Swapping residues in a nanobody against an SprT-like protein

The target is an SprT-like domain-containing protein from an unclassified Septimatrevirus.

Target sequence: MLTKLRNYRTIVAYKKGVSTMQHPDDVQYFERLRAIGFEIAKANNIRCLVIEPKRRAGGAYGLAYLSECRISIEVRGKELMRDGGEWAKNRYRHACNLHTLAHELAHLQEHQTHGKTGHGPRFRTYETALLAAVMQLDATSPH

Starting nanobody, numbered sequentially along the chain: EVQLVESGGGVVQPGGSLRLSCVASRIDVGDNFMAWYRQTPGNQRDWLATILPSGDTVYADSVKGRFTVSRDNAKNTVYLQMNSLRPEDTALYYCRDFDYGYWGQGTLVTVSS

Modelled complex:
Amino acid sequence: MLTKLRNYRTIVAYKKGVSTMQHPDDVQYFERLRAIGFEIAKANNIRCLVIEPKRRAGGAYGLAYLSECRISIEVRGKELMRDGGEWAKNRYRHACNLHTLAHELAHLQEHQTHGKTGHGPRFRTYETALLAAVMQLDATSPH
Amino acid sequence: EVQLVESGGGVVQPGGSLRLSCVASRIDVGDNFMAWYRQTPGNQRDWLATILPSGDTVYADSVKGRFTVSRDNAKNTVYLQMNSLRPEDTALYYCRDFDYGYWGQGTLVTVSS
């Protein structure tokens, strides 16, 4: 919820993540991912304060900063543009991006519930539930 | 061009079962997020189920426990097993390559007595 921030400060707060995106549509697209993520976090009682674009490509596609209640997401699809390939029919690998979103939120959820997080069966239970929720919400959203 | 071809639709009585198939060309179903949707006239397409490259599956609440998504990578085919069918399951069913946005043409399922 951004009601406590001035509009220009909200823009500045997310501007750094947006400035690492190379395509004009990336800002609008990421706002859609962020909106889905915050709604799912709220619905599942996950404290999530920041959802931001990951600034460096490579390594993990997403990161969860457990003490900061913050996640970062590498938007998949732009990597294909870097190698000179043409856009896929969709500009973004949307399911990959939704999966990364669910994955990082699952880390926040598992940590906040149990004091630690990994990739065991408990994590997979959280991840599966959150992925289903994210896909359901995405299907009912415009665009 | 990528093509997704659904089949297996038909008329079935309430409580019955159908298995839908989606044969893909020019993409590998095992490397992509493959999904099933359905649509009734005048409405948006409803997401039903997704199978991930890992083989993990996720379902919409409305079909969980009744529908099962699966795949056969050697045949490049995704399946939707639909059990305990109800009249409200009547719809045009679509297969989708979720990541790249390709859709099939759809296969009609009618559940009526």
């Amino acid at each position: 919820m951004l009601t406590k921030l001035r509009n220009y400060r909200t823009i500045v707060a997310y501007k750094k993540g947006v400035s690492t995106m190379q395509h004009p549509d990336d800002v609008q697209y990421f706002e859609r991912l962020r909106a889905i993520g915050f709604e799912i976090a709220k619905a599942n009682n996950i404290r999530c304060l920041v959802i931001e674009p990951k600034r460096r490509a490579g390594g993990a596609y997403g990161l969860a900063y457990l003490s900061e209640c913050r996640i970062s997401i590498e938007v998949r699809g732009k990597e294909l543009m870097r190698d000179g390939g043409e856009w896929a029919k969709n500009r973004y690998r949307h399911a990959c991006n939704l999966h990364t979103l669910a994955h990082e939120l699952a880390h926040l959820q598992e940590h906040q519930t149990h004091g630690k997080t990994g990739h065991g069966p408990r994590f997979r239970t959280y991840e599966t539930a959150l992925l289903a929720a994210v896909m359901q919400l995405d299907a009912t959203s415009p665009h | 061009e990528v093509q997704l071809v659904e089949s297996g639709g038909g008329v079935v009585q309430p409580g019955g079962s159908l298995r839908l198939s989606c044969v893909a060309s020019r993409i590998d179903v095992g490397d992509n997020f493959m999904a099933w949707y359905r649509q009734t006239p005048g409405n948006q397409r409803d997401w039903l189920a997704t199978i991930l490259p890992s083989g993990d599956t996720v379902y919409a609440d409305s079909v969980k426990g009744r529908f099962t998504v699966s795949r056969d990578n050697a045949k490049n085919t995704v399946y939707l097993q639909m059990n305990s069918l109800r009249p409200e399951d009547t719809a045009l069913y679509y297969c989708r390559d979720f990541d790249y946005g390709y859709w099939g043409q759809g296969t009609l399922v009618t559940v009526s007595s």

All structures and binding outcomes here are computed predictions, and none comes from an assay.

The first mutant is G30S+F33W+L52F+D56G, and its predicted outcome is a large loss of affinity. In the starting binder, Phe33 of CDR1 rests against the target's helical Ala95, Cys96 and His99, and Leu52 of CDR2 meets target Leu131. Binder Gly30 and Asp56 have no lasting contacts. The mutant has no reliable pose. Larger rings may crowd the helices, but no single swap can be blamed.

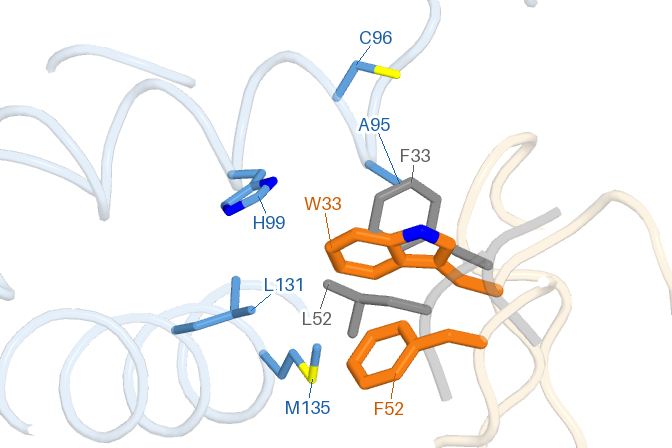
F33W and L52F near target Ala95, Cys96, His99 and Leu131, with old side chains in gray, new ones in orange and target residues in blue. Throughout, dashed lines are the polar contacts of just the one model drawn; the text counts only contacts that most of the models share.

Binding after F33S+Y59N+F98L+D99S is predicted to be far worse than that of the starting design. In CDR3, Phe98 lies against target Ala95, Leu98 and Met135, while binder Asp99 forms a salt bridge with target Arg93 and hydrogen bonds to the backbone of target His94, Ala95 and Cys96. Binder Tyr59 only grazes the target. Stripping out the rings and the carboxylate together probably removes too much, and no convincing complex emerges.

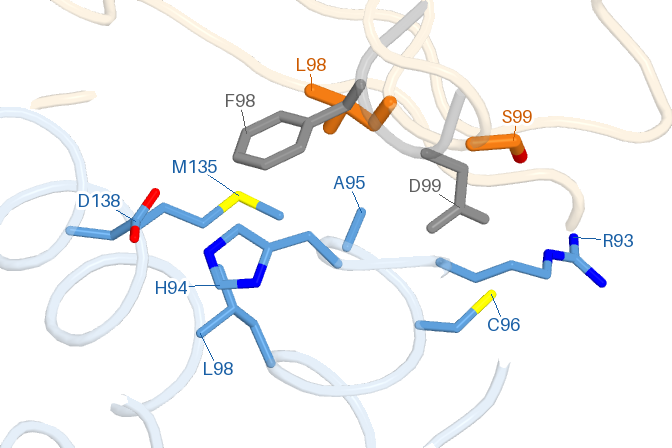
D99S and F98L, overlaid on the earlier pose, near target Arg93, Ala95, Leu98 and Met135.

If the binder takes on D99I alone, its engagement is expected to be severely impaired. Aspartate is well suited to accepting hydrogen bonds from the exposed backbone at the start of a helix, here the one beginning at target His94. An isoleucine side chain can neither do that nor form a salt bridge, which may be why the pose becomes uncertain.

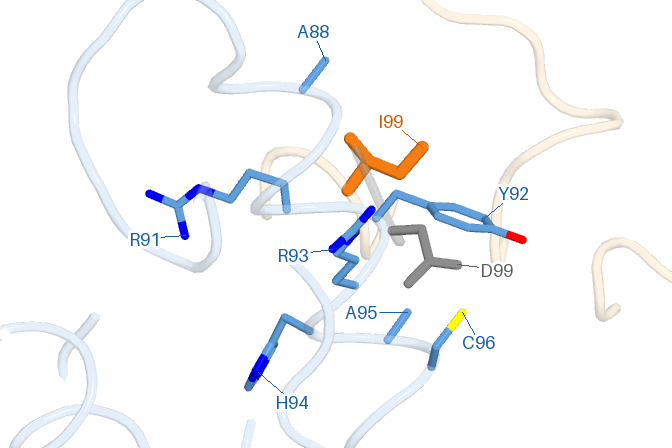
D99I beside target Arg93, His94, Ala95 and Cys96.

The complex with the T50N mutant is modelled as much less tight than the starting one. Thr50 in CDR2 touches target Met135, and with asparagine the binder cannot be placed reliably. A polar amide is plausibly a poor partner for the greasy methionine.

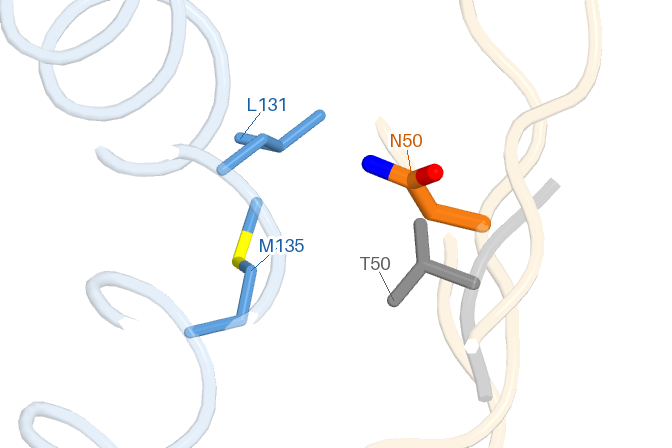
T50N beside target Leu131 and Met135.

The predicted consequence of F98W is greatly weakened binding. Binder Phe98 fits among target Ala95, Leu98 and Met135, whereas tryptophan yields no dependable pose. Both are aromatic, so the trouble is probably the size or shape of the indole.

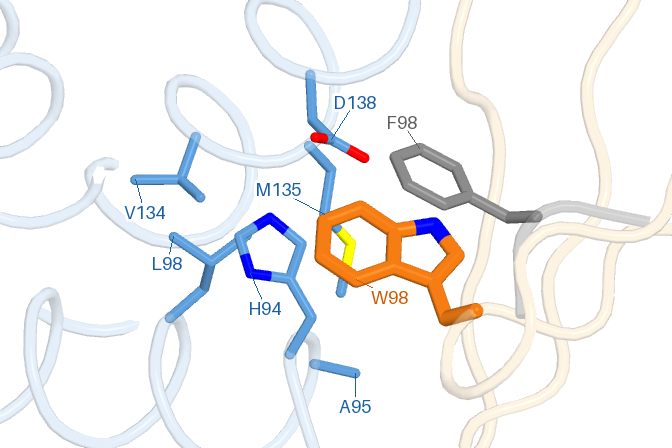
F98W among target Ala95, Leu98, Val134 and Met135.

For Y100N, the predicted outcome is a gain of affinity. Tyr100 in CDR3 only brushes target Asn90 and Arg93. Asn100 sits against target Ala88 and makes a backbone-to-backbone hydrogen bond with target Lys89. Binder Asp99 loses its salt bridge but gains a backbone hydrogen bond to target Asn90, binder Tyr102 bonds to the backbone of target Trp87, and binder Phe98 reaches target His94. The smaller residue seems to let CDR3 settle along the target, and Y100N is carried forward.

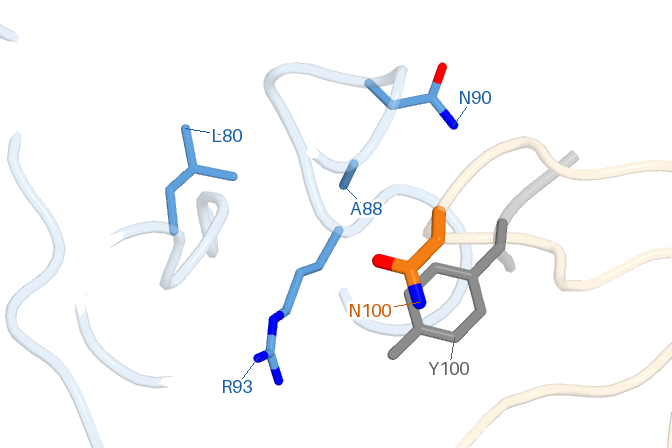
Y100N near target Ala88, Asn90 and Arg93.

Binding after D99R is computed to be far worse than that of the best design so far. Binder Asp99 still bonds to the backbone of target His94 and Ala95. Arginine's side chain cannot accept those bonds and would bring a positive charge near target Arg93, either of which could explain the lack of a credible pose.

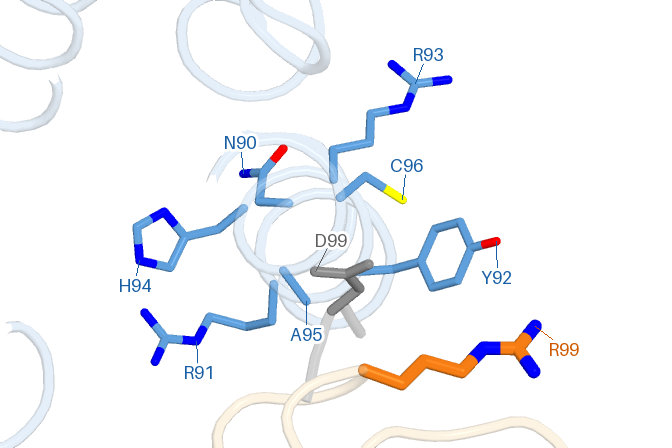
D99R near target Asn90, Arg93, His94 and Ala95.

With F33L+L52E+P53R+D56A, the binder's engagement is expected to be badly impaired. Binder Pro53 and Asp56 have no regular partners, but Phe33 covers target Ala95, Cys96 and His99, and binder Leu52 touches target His99 and Leu131. Losing a ring and putting a charge against leucine are both plausible costs, though there is no trustworthy pose and the swaps cannot be separated.

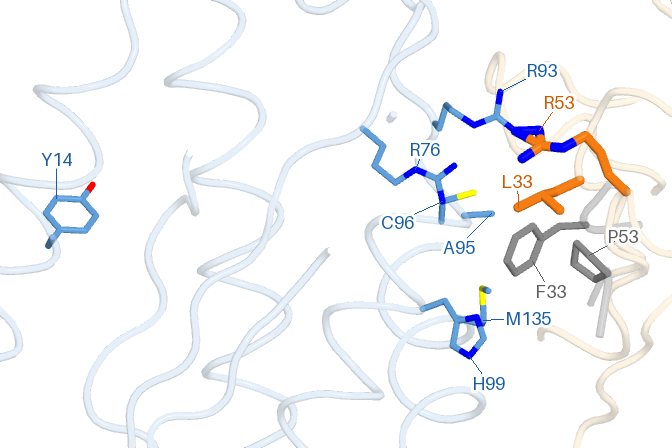
F33L and P53R with target Arg93, Ala95, Cys96 and His99.

The Y102F mutant is predicted to bind less tightly than the best design so far. Tyr102 in CDR3 hydrogen bonds to the backbone of target Trp87 and leans on target Lys89, while phenylalanine holds no steady contact. Other contacts go too, including the bond from binder Asp99 to target Asn90, although binder Tyr37 picks up target Ala139. Only a hydroxyl is removed, so it likely helps pin the loop.

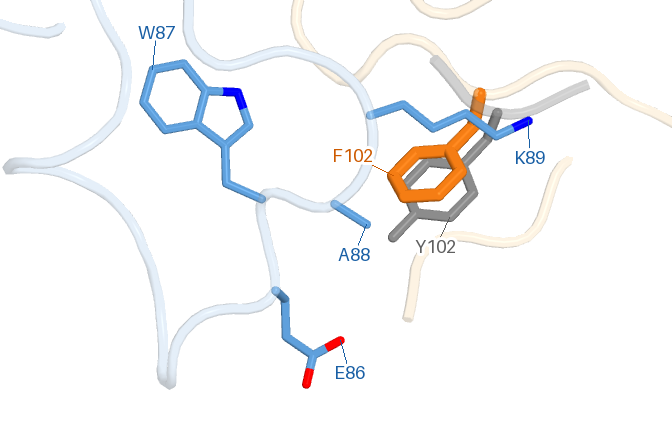
Y102F beside target Trp87, Ala88 and Lys89.

The computed consequence of G101R is strengthened binding. This CDR3 position hardly touches the target before or after, with the arginine just skimming target Asn90. Contact with target His94 passes from binder Phe98 to Asp99, and binder Asn100 lets go of target Ala88 and Lys89. These contacts do not explain the gain. G101R is kept alongside Y100N.

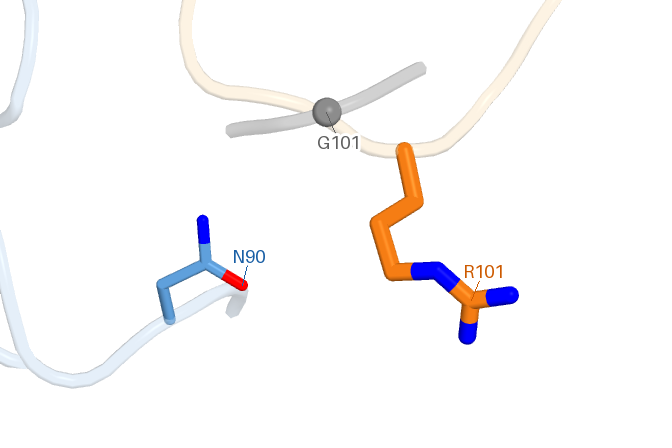
G101R near target Asn90, with the old binder overlaid on the new pose.

D99I comes up again on this background, and the predicted outcome is a large loss of affinity. Binder Asp99 has no salt bridge by now, but still touches target Arg93 and His94 and bonds to the backbone of target His94 and Ala95. Isoleucine again leaves the pose unresolved, suggesting that those hydrogen bonds matter in this arrangement.

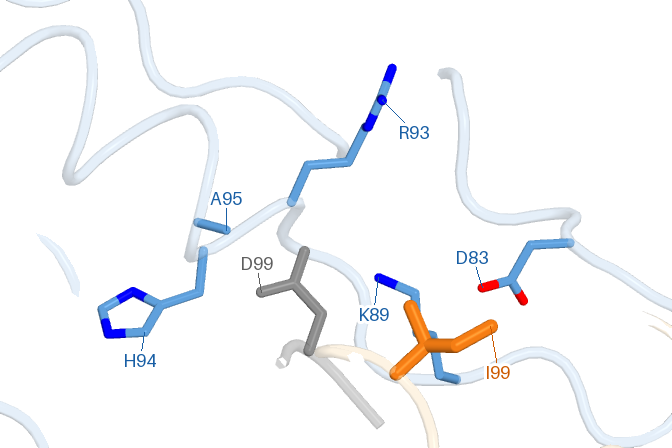
D99I, overlaid on the earlier pose, near target Arg93, His94 and Ala95.

Binding after L52I is predicted to be worse than that of the best design so far. Both side chains touch target Leu131, so the contacts offer no explanation. Branching closer to the backbone may simply fit less well.

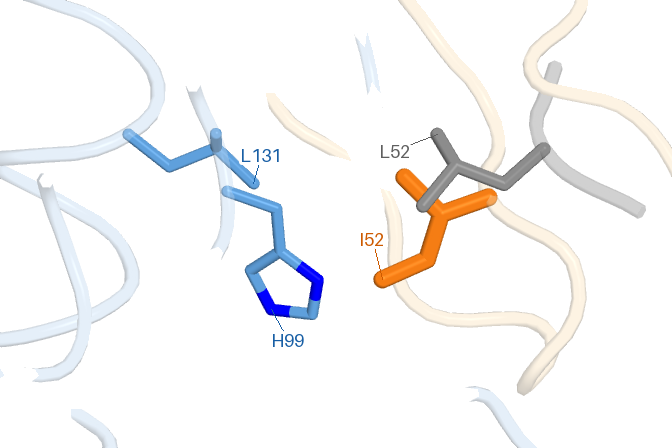
L52I beside target His99 and Leu131.

If the binder takes on N32E+F33Y+T50I+D99I, its engagement is expected to be enhanced. The pose shifts, and where binder Asn32 had no steady partner, Glu32 forms a salt bridge with target Arg93. Binder Tyr33 keeps the ring's contacts with target Ala95, Cys96 and His99, loses the one with Met135, and adds a hydrogen bond to His99. Binder Ile50 offers target Met135 a fully nonpolar neighbor. Binder Ile99 gives up aspartate's hydrogen bonds and only grazes target Trp87 and Arg93. Elsewhere, binder Val58 gains target Thr128 and binder Phe98 loses target Leu98.

Since D99I alone does so poorly, its companions apparently compensate, perhaps by moving the polar anchoring to CDR1. None can be credited individually, and all four swaps are carried forward.

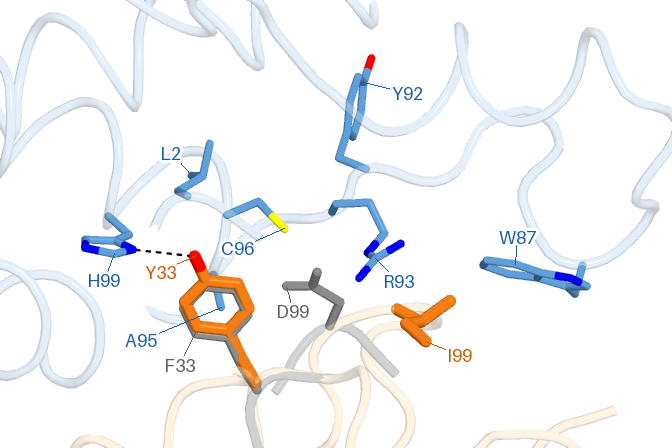
F33Y and D99I with target Trp87, Arg93, Ala95, Cys96 and His99.

The complex with Y33S+I50V+F98W+N100G is modelled as far less tight than the best design so far. Binder Asn100 has no stable contact at this point, but the other swaps remove the ring against target His99 and reshape the packing around target Met135. No reliable pose results. F98W is a suspect given its earlier showing alone, but it is not isolated here.

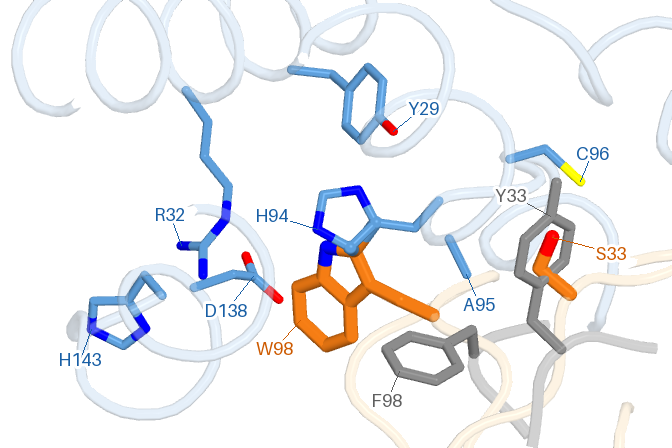
F98W and Y33S with target His94, Ala95, Cys96 and Asp138.

The predicted consequence of L52H is sharply weakened binding. Binder Leu52 makes a hydrophobic contact with target Leu131, and the histidine mutant cannot be placed with confidence. A flat, polar ring is presumably a poor substitute there.

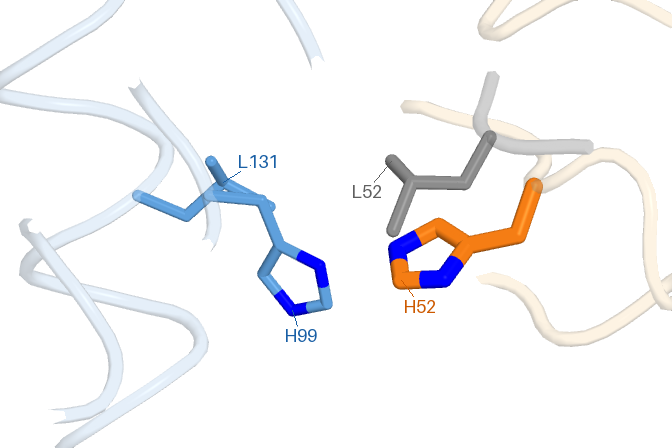
L52H beside target His99 and Leu131.

For V58Y, the prediction is essentially no change in affinity. Val58 in CDR2 touches target Thr128 and Ala132. In a shifted pose, tyrosine hydrogen bonds to target His99 and Glu127 and lies against Thr128 and Leu131. The binder's framework gains contacts too, but its Leu52 comes off target Leu131. The gains and losses may cancel, and the swap is not kept.

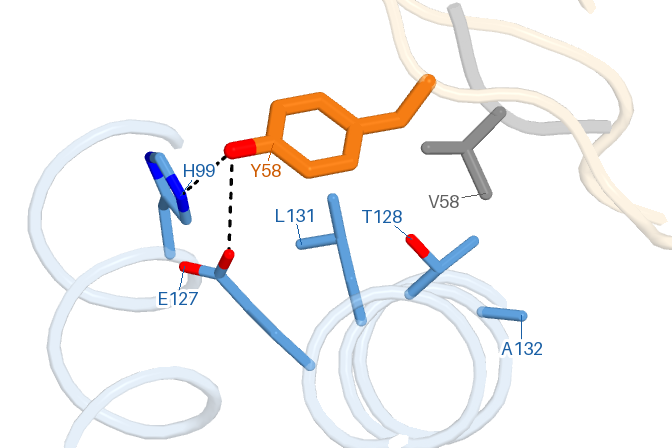
V58Y among target His99, Glu127, Thr128, Leu131 and Ala132.

Binding after I99E is predicted to be far worse than that of the best design so far. Unlike the barely engaged Ile99, binder Glu99 forms a salt bridge with target Arg93 and a backbone hydrogen bond with target Lys78. However, the pose moves and binder Glu32 loses its own bridge to that arginine. The acids may be competing for one partner.

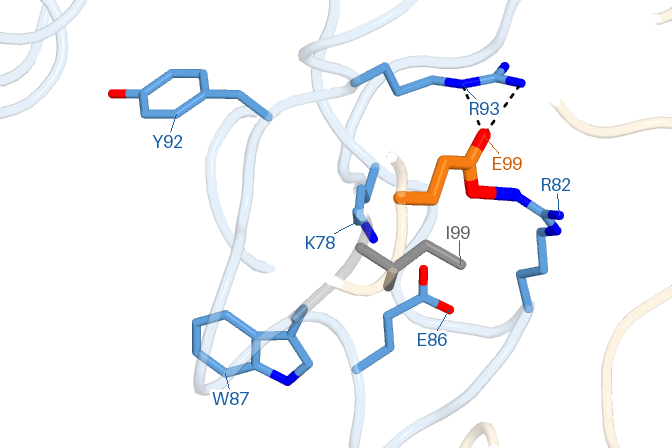
I99E near target Lys78, Trp87 and Arg93.

The best design overall is N32E+F33Y+T50I+D99I+Y100N+G101R, which has a confidently modelled interface and is predicted to bind far better than the start.

Its sequence: EVQLVESGGGVVQPGGSLRLSCVASRIDVGDEYMAWYRQTPGNQRDWLAIILPSGDTVYADSVKGRFTVSRDNAKNTVYLQMNSLRPEDTALYYCRDFINRYWGQGTLVTVSS

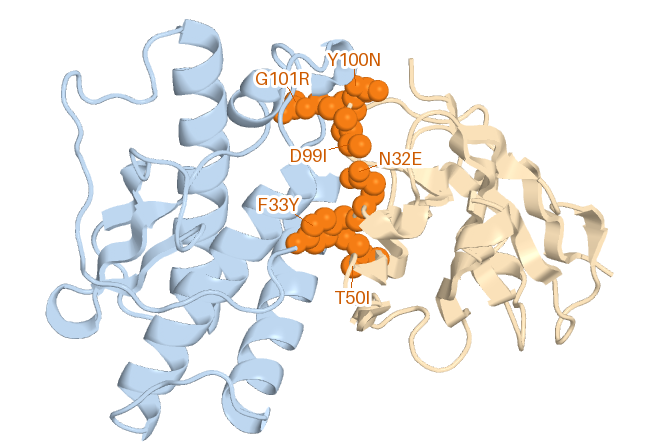
The whole final complex, with the target in pale blue, the binder in pale orange and side chains that differ from the start as orange spheres.

Against this target, the predictions favor closely fitted hydrophobic side chains on the helices. In the binder, that means Phe98 on target Ala95 and Met135, Ile50 on target Met135, framework Trp47 on target Ala132 and Met135, Leu52 on target Leu131, and Val58 on target Thr128 and Ala132. Binder position 58 also accepts tyrosine, but tryptophan at 98, asparagine at 50, and histidine or even isoleucine at 52 are disfavored.

They also favor a phenylalanine or tyrosine ring at binder position 33 against target Ala95, Cys96 and His99, and a single acid near target Arg93, supplied in the best design by Glu32. In CDR3 they prefer Asn100, Arg101 and Tyr102, although none holds a steady contact in the final model. The things to avoid, on these predictions, are removing binder Asp99 without compensating swaps, adding a rival acid at 99 once Glu32 is present, and assuming that more contacts mean tighter binding.